Designing a minibinder against an actinomycete MaoC-like domain

This MaoC-like domain-containing protein from Actinomycetes offers a site made mostly of beta strands, where acidic, basic and nonpolar side chains lie close together. Burying the nonpolar ones is favorable, but covering a charge strips away water, and something has to repay that cost.

Target: MPRAFEDFRIGDVFDLGARKVTHEEIVRFAREYDPQPRHLGGGDLIASGWHVTAMFMRLYADEVLRHADAEVSPGVDELRWLRPVRPGDVLTGRVTVLGAAASLTRPDCGVLQQRGEFLDQEDRPVMRVVLYGLMRRRGS

Starting 64-residue binder: MKEVDIDKVLSKLDPEFREALKSQVQSGEAPFHRFEDAKGNAYELRKEGGKLKLYLLKIGPESQ

Modelled complex:
Amino acid sequence: MPRAFEDFRIGDVFDLGARKVTHEEIVRFAREYDPQPRHLGGGDLIASGWHVTAMFMRLYADEVLRHADAEVSPGVDELRWLRPVRPGDVLTGRVTVLGAAASLTRPDCGVLQQRGEFLDQEDRPVMRVVLYGLMRRRGS
Amino acid sequence: MKEVDIDKVLSKLDPEFREALKSQVQSGEAPFHRFEDAKGNAYELRKEGGKLKLYLLKIGPESQ
Repeated sequence: MPRAFEDFRIGDVFDLGARKVTHEEIVRFAREYDPQPRHLGGGDLIASGWHVTAMFMRLYADEVLRHADAEVSPGVDELRWLRPVRPGDVLTGRVTVLGAAASLTRPDCGVLQQRGEFLDQEDRPVMRVVLYGLMRRRGS
Repeated sequence: MKEVDIDKVLSKLDPEFREALKSQVQSGEAPFHRFEDAKGNAYELRKEGGKLKLYLLKIGPESQ
């Protein structure tokens, strides 16, 4: 049932679903991790970029990693925050498989290069990340 | 297909992933590897005449 490394194909697209952003969560995250006035309510409130990334990671974990034989990710290449995120915004997540290679350091795994995206309720790009997934190979 | 600067492109990838691509193509374990950069340009890494070469296959929407 879980996807192995070999079950991912270049060009595969995973719809991660959507989630609504609340005022309370923006302030809560900022208070703990990124306490700047613009994230705490000092004027036009926007979410920390790191909070947006964490929201994406939760959808990715729930919709891709939960259904895959996944290990700890080795990292990301590039993360861009493209538009402000405000209370009431609805963010839709998407992952596209860009590349795949057997892992040199984890012989029972392959590495997936993926593009993660959040789009807002007007289909505008909000966040884009190139991330790496480490997935166990079948019949290790 | 247009050959491009391998070091400029690969330096932007995760180090372990980039070394896996290079190693597997150099050894012949994989005849080539395909991947993208953050702007959506698609590339193919191949071995030609004993040397690794990188080709741009498709320009991404953000690169024009």

All structures and binding effects here come from computation, with nothing measured. Mutations always refer to the binder, and each variant is made from and compared with the working design, the best so far.

1. E36S changes a first-strand glutamate that packs against target L98, hydrogen-bonds to Q113 through its backbone and forms a salt bridge with R115. This is predicted to make a looser binder. No reliable pose emerges, perhaps because serine is too short and lacks the charge to pair with R115.

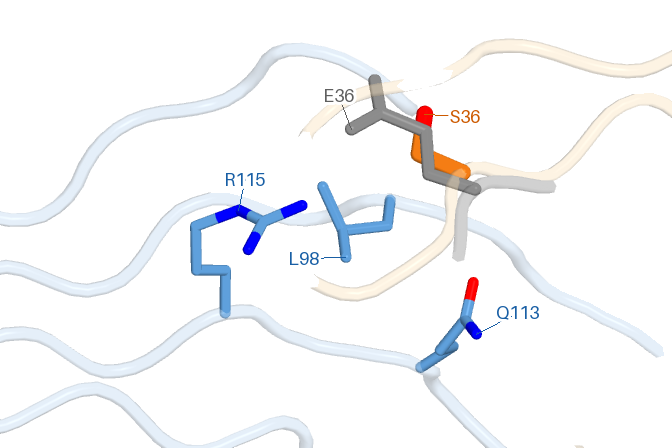
E36S overlaid on the earlier pose near L98, Q113 and R115, with the old side chain gray, the new one orange and target residues blue. Each close-up shows one of several predicted models, with close polar atoms joined by dashes; the text counts only contacts that most of the models share.

2. D14P/E36D shortens that same glutamate and replaces a loop aspartate that rests on target Y132 and makes backbone hydrogen bonds to D77 and Y132. Predicted affinity stays level, so the working design stands. P14 keeps the packing without the hydrogen bonds, while D36 retains the glutamate's contacts, suggesting that a shorter acid can serve here.

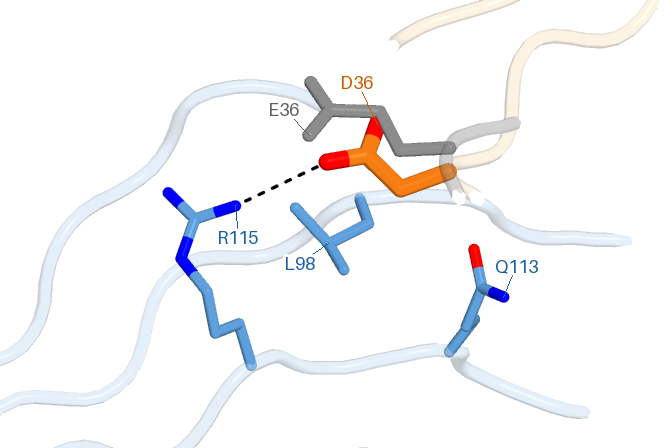
E36D beside target L98, Q113 and R115.

3. D14N/A38F neutralizes residue 14 and enlarges a loop alanine that touches target E78 and bonds to R128 through its backbone. The pair is predicted to improve binding greatly and becomes the working design. N14 adds a hydrogen bond to the backbone of target P74. F38 gives up the backbone bond but spreads across E78, R80, R128 and V130, where a ring can cover both the valine and the nonpolar stems of charged side chains. Either mutation could be driving the gain.

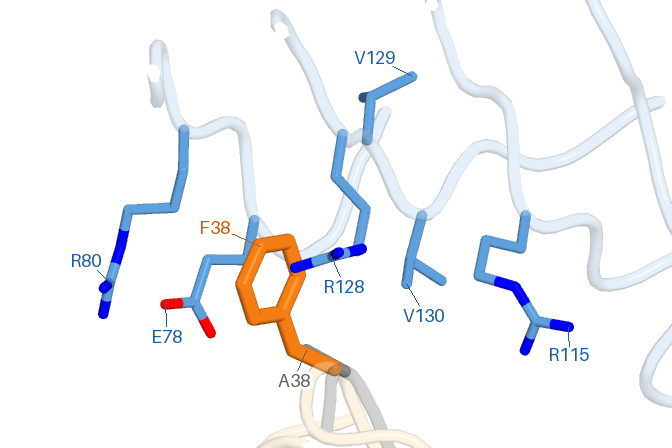
A38F among target E78, R80, R128 and V130.

4. G40E puts an acid on the second strand, where glycine has no lasting target contact. The binder is expected to become looser. E40 packs on target R115 and forms a salt bridge with R128, but binder E62 stops packing on R128 and N14 loses its backbone bond to Y132. In this setting, the losses may outweigh the new charge pair.

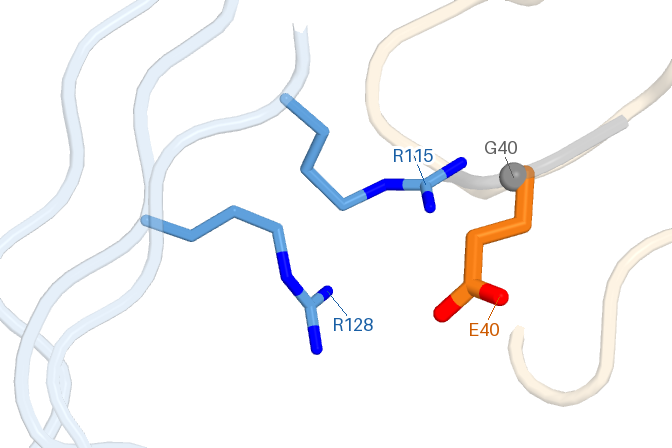
G40E next to target R115 and R128.

5. E29A trims a loop glutamate that makes no consistent contact with the target. Computed affinity falls sharply. A29 makes none either, although the binder's N14, F17 and E62 each lose an interaction. An indirect effect on the binder's shape is possible, but the contacts do not establish a cause.

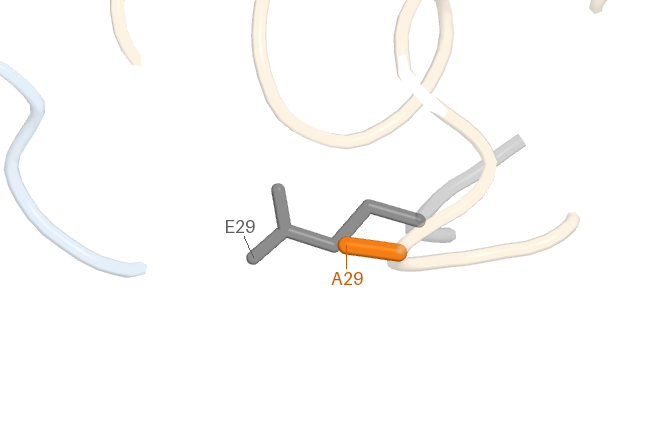
E29A, with no target residue near enough to show.

6. K39N replaces the loop lysine beside F38, also without a steady target partner. It is predicted to improve binding and is carried forward. N39 gains no contacts, so the reason is uncertain, though shedding a positive charge near an arginine-rich surface might help.

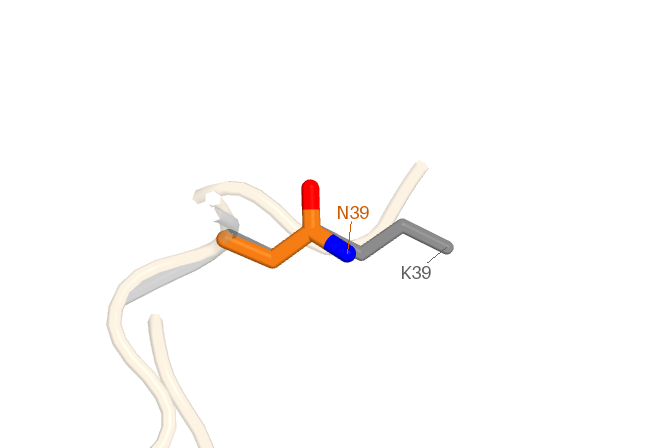
K39N, with no target residue in drawing range.

7. F38R exchanges the ring lying over target E78, R80, R128 and V130 for a cation. The prediction is a much looser binder, and the model cannot place it confidently. Arginine could in principle pair with E78, but it would also sit beside R80 and R128 and cover V130 poorly.

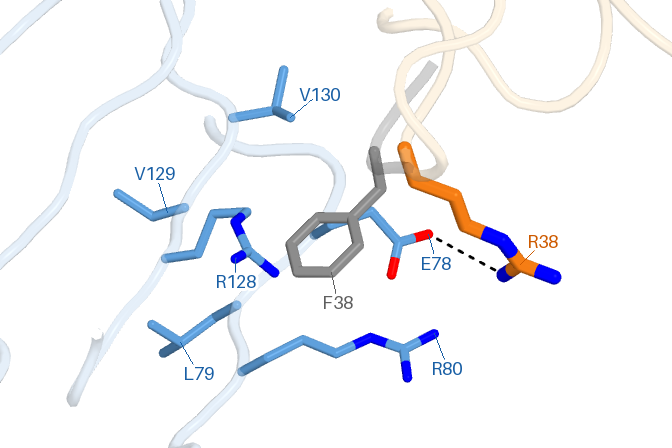
F38R with target E78, R80, R128 and V130.

8. K12R/H33N changes a first-helix lysine that grazes target D77, and a first-strand histidine that bonds to the A100 backbone and packs on A101. Predicted affinity drops steeply. R12 gains a salt bridge to E78, while N33 only brushes A100. Losing the histidine's fit is a plausible cause, though the mutations are not tested separately.

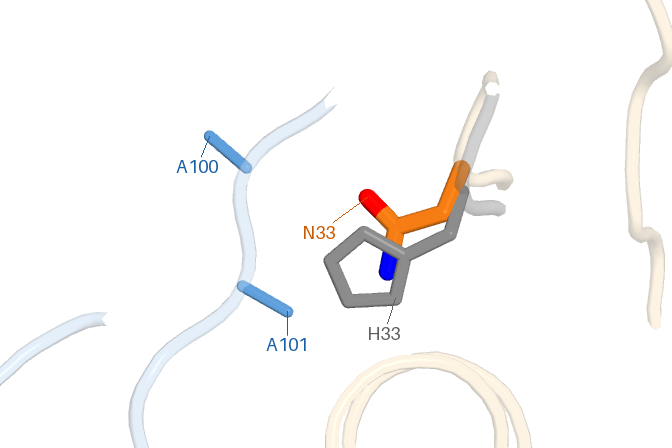
H33N beside target A100 and A101.

9. Q64K alters the binder's last residue, which has no stable contact with the target. It makes essentially no difference to predicted binding and is not kept. K64 also finds no partner, as one might expect of a free chain end.

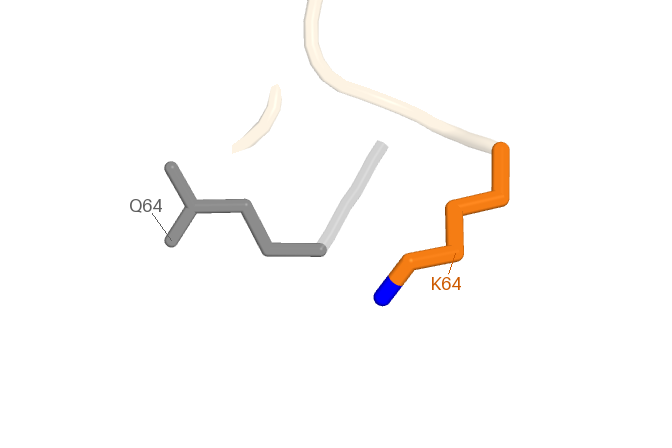
Q64K, with the old binder overlaid on the new pose and no target residue close enough to draw.

10. L13R replaces a loop leucine that only skims target D77, Q113 and Y132. The binder is predicted to become tighter, and this is the new working design. R13 packs on D77 and forms salt bridges with both D77 and E78. A long cation seems to suit this acidic pair well enough to offset binder F17 slipping off A100 and A101.

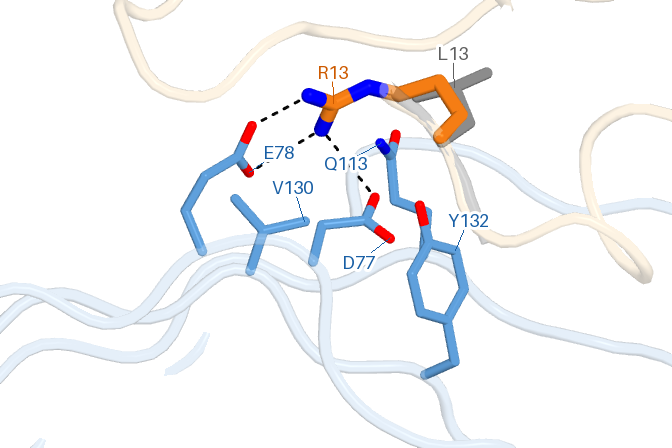
L13R near target D77, E78, Q113 and Y132.

11. F17V/F38L shrinks two rings: F17, on the second helix against target G99, V111, Q113 and Y132, and F38, over the patch around V130. Modelled affinity falls a long way, and no dependable pose remains. Both replacements are hydrophobic, so size or flat shape may matter, but the loss cannot be assigned to either position.

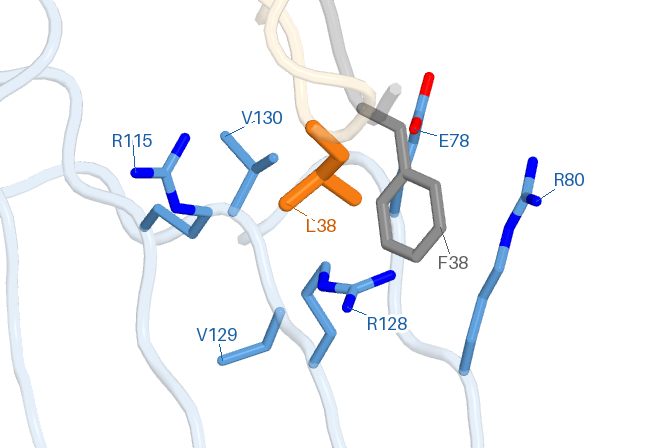
F38L among target E78, R80, R128 and V130.

12. F35V/E62A changes a first-strand phenylalanine lightly touching target L98 and Q113, and a tail glutamate that packs and forms a salt bridge with R128. This is expected to impair binding severely. The pose is too uncertain to read contacts from. The lost charge pair could matter, or F35 could be supporting the binder's own fold.

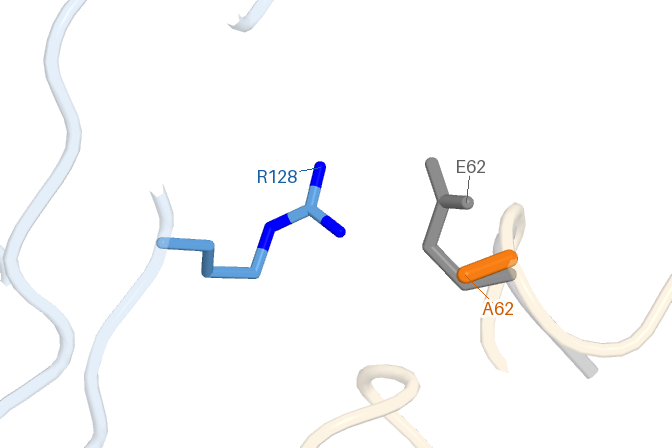
E62A beside target R128.

13. N14I/G40E replaces the asparagine that bonds to target P74 and D77 and packs on Y132, along with the glycine that now grazes R115. The pair is predicted to make a tighter binder and becomes the working design. I14 keeps the backbone bond to D77 and nestles against P74, V76 and Y132, a good nonpolar match. E40 packs on R115 and R128 and takes over the R128 salt bridge from binder E62, despite lying near the target's acidic E117. F38 also gains a backbone bond to R128. G40E alone fared worse in variant 4, which hints that I14 is important, but the background has changed too.

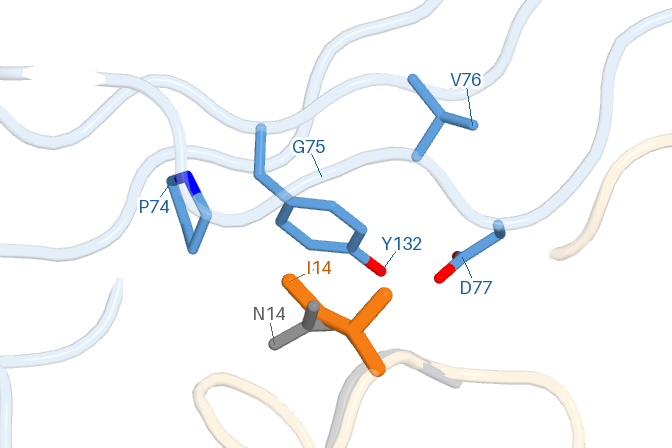
N14I against target P74, V76, D77 and Y132.

14. F38S removes the ring covering target E78, R80, R128 and V130 at a position now also backbone-bonded to R128. Predicted affinity falls heavily. S38 reaches only E78, and binder E40 stops packing on R128. This single mutation supports the idea that broad coverage at 38 holds this end of the interface together.

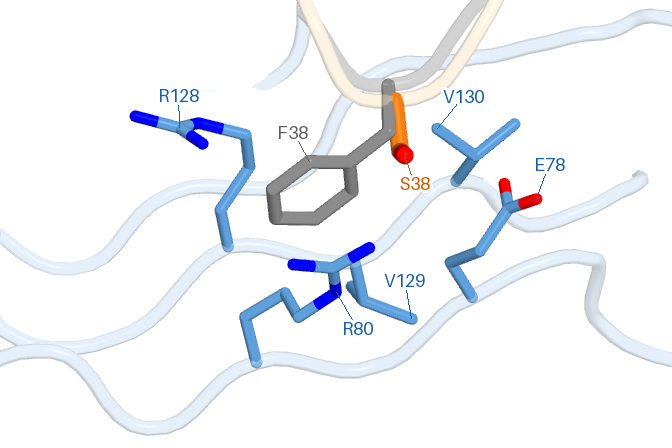
F38S with target E78, R80, R128 and V130.

15. E36F/E40D changes the glutamates paired with target R115 and R128, respectively. It is predicted to weaken binding a great deal. F36 keeps the L98 packing and Q113 backbone bond but cannot form a salt bridge. D40 pairs with R115 instead of R128 and loses its packing, while binder H33 and F38 each lose a hydrogen bond. The missing acid at 36 would fit variant 1, though D40 may share the blame.

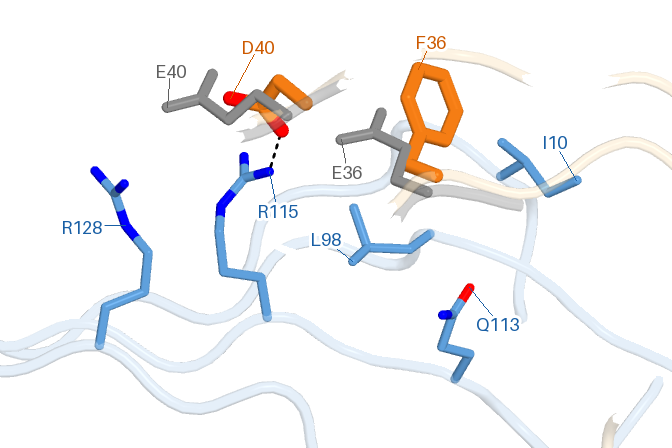
E36F/E40D near target L98, Q113, R115 and R128.

16. F38I/E40D alters the ring over target V130 and the glutamate lying against R115 and R128. The modelled result is a looser binder. I38 keeps the ring's partners and adds L79, and D40 forms salt bridges with both arginines but packs on neither. Touching more residues need not mean a closer fit, and either smaller side chain could be responsible.

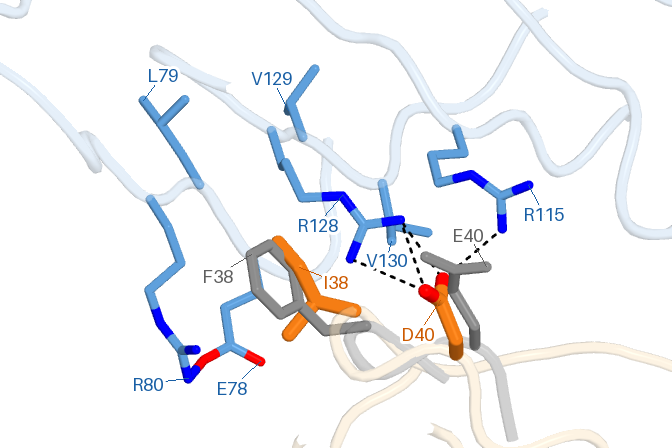
F38I/E40D among target L79, R80, R115, R128 and V130.

17. D37L replaces a first-strand aspartate in marginal contact with target V130. Computed affinity falls markedly. L37 makes no steady contact, F38 loses its backbone bond to R128, and E40 no longer packs on that arginine. The aspartate may help shape the turn that presents both residues.

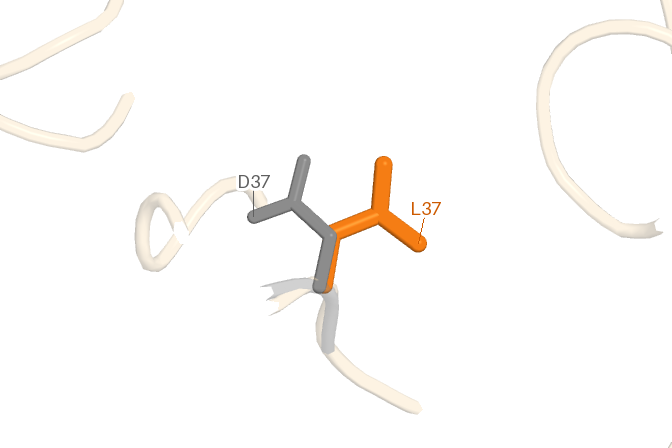
D37L, with no target residue near enough to appear.

18. E40W substitutes a large ring for the glutamate that packs on target R115 and R128 and pairs with the latter. It is expected to impair binding badly. W40 still packs on both arginines and binder D37 gains a backbone bond to R115, but the salt bridge is gone. Bulk apparently cannot replace the charge here.

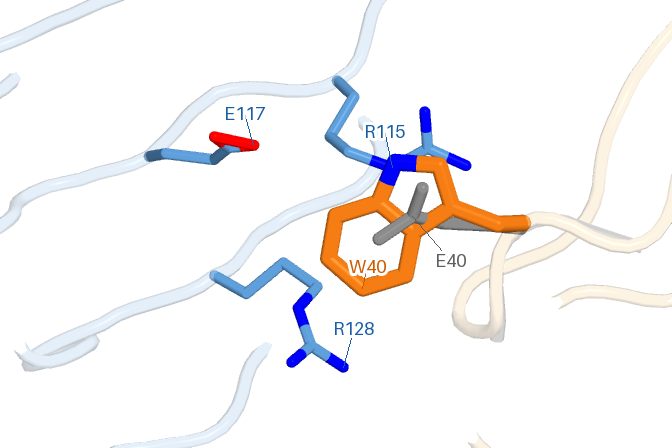
E40W beside target R115, E117 and R128.

The best design overall is variant 13, carrying L13R/D14I/A38F/K39N/G40E. It is predicted to bind far better than the start, with a confidently modelled interface.

Final binder: MKEVDIDKVLSKRIPEFREALKSQVQSGEAPFHRFEDFNENAYELRKEGGKLKLYLLKIGPESQ

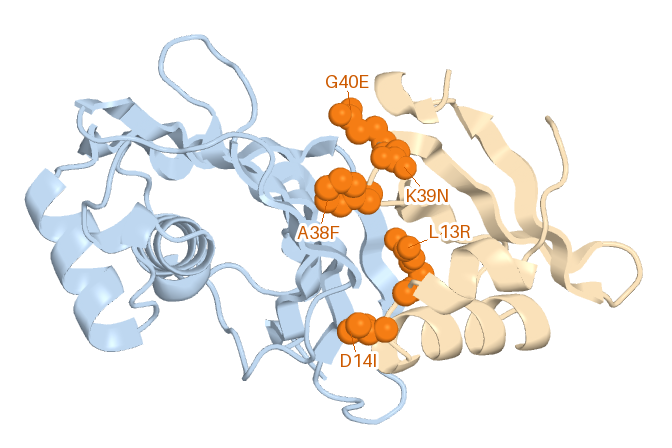
The final complex, with the target pale blue, the binder pale orange and side chains that differ from the start as orange spheres.

For this target, the predictions favor nonpolar packing with matched charges alongside. Binder position 38 does best with phenylalanine over V130 and the surrounding charged side chains. Position 13 suits arginine facing D77 and E78, and position 36 an acid facing R115. Isoleucine at 14, against P74, V76 and Y132, and glutamate at 40, against R128, are favored as a pair. F17 on the V111 and Y132 patch and H33 at the A100 backbone look worth keeping, although each is only changed alongside another residue.

The predictions argue against serine or arginine at 38, removing the acid at 36 or 40, and shrinking the binder's phenylalanines. They also favor E29, D37 and N39, which hardly touch the target, so a residue outside the interface should not be assumed free to change.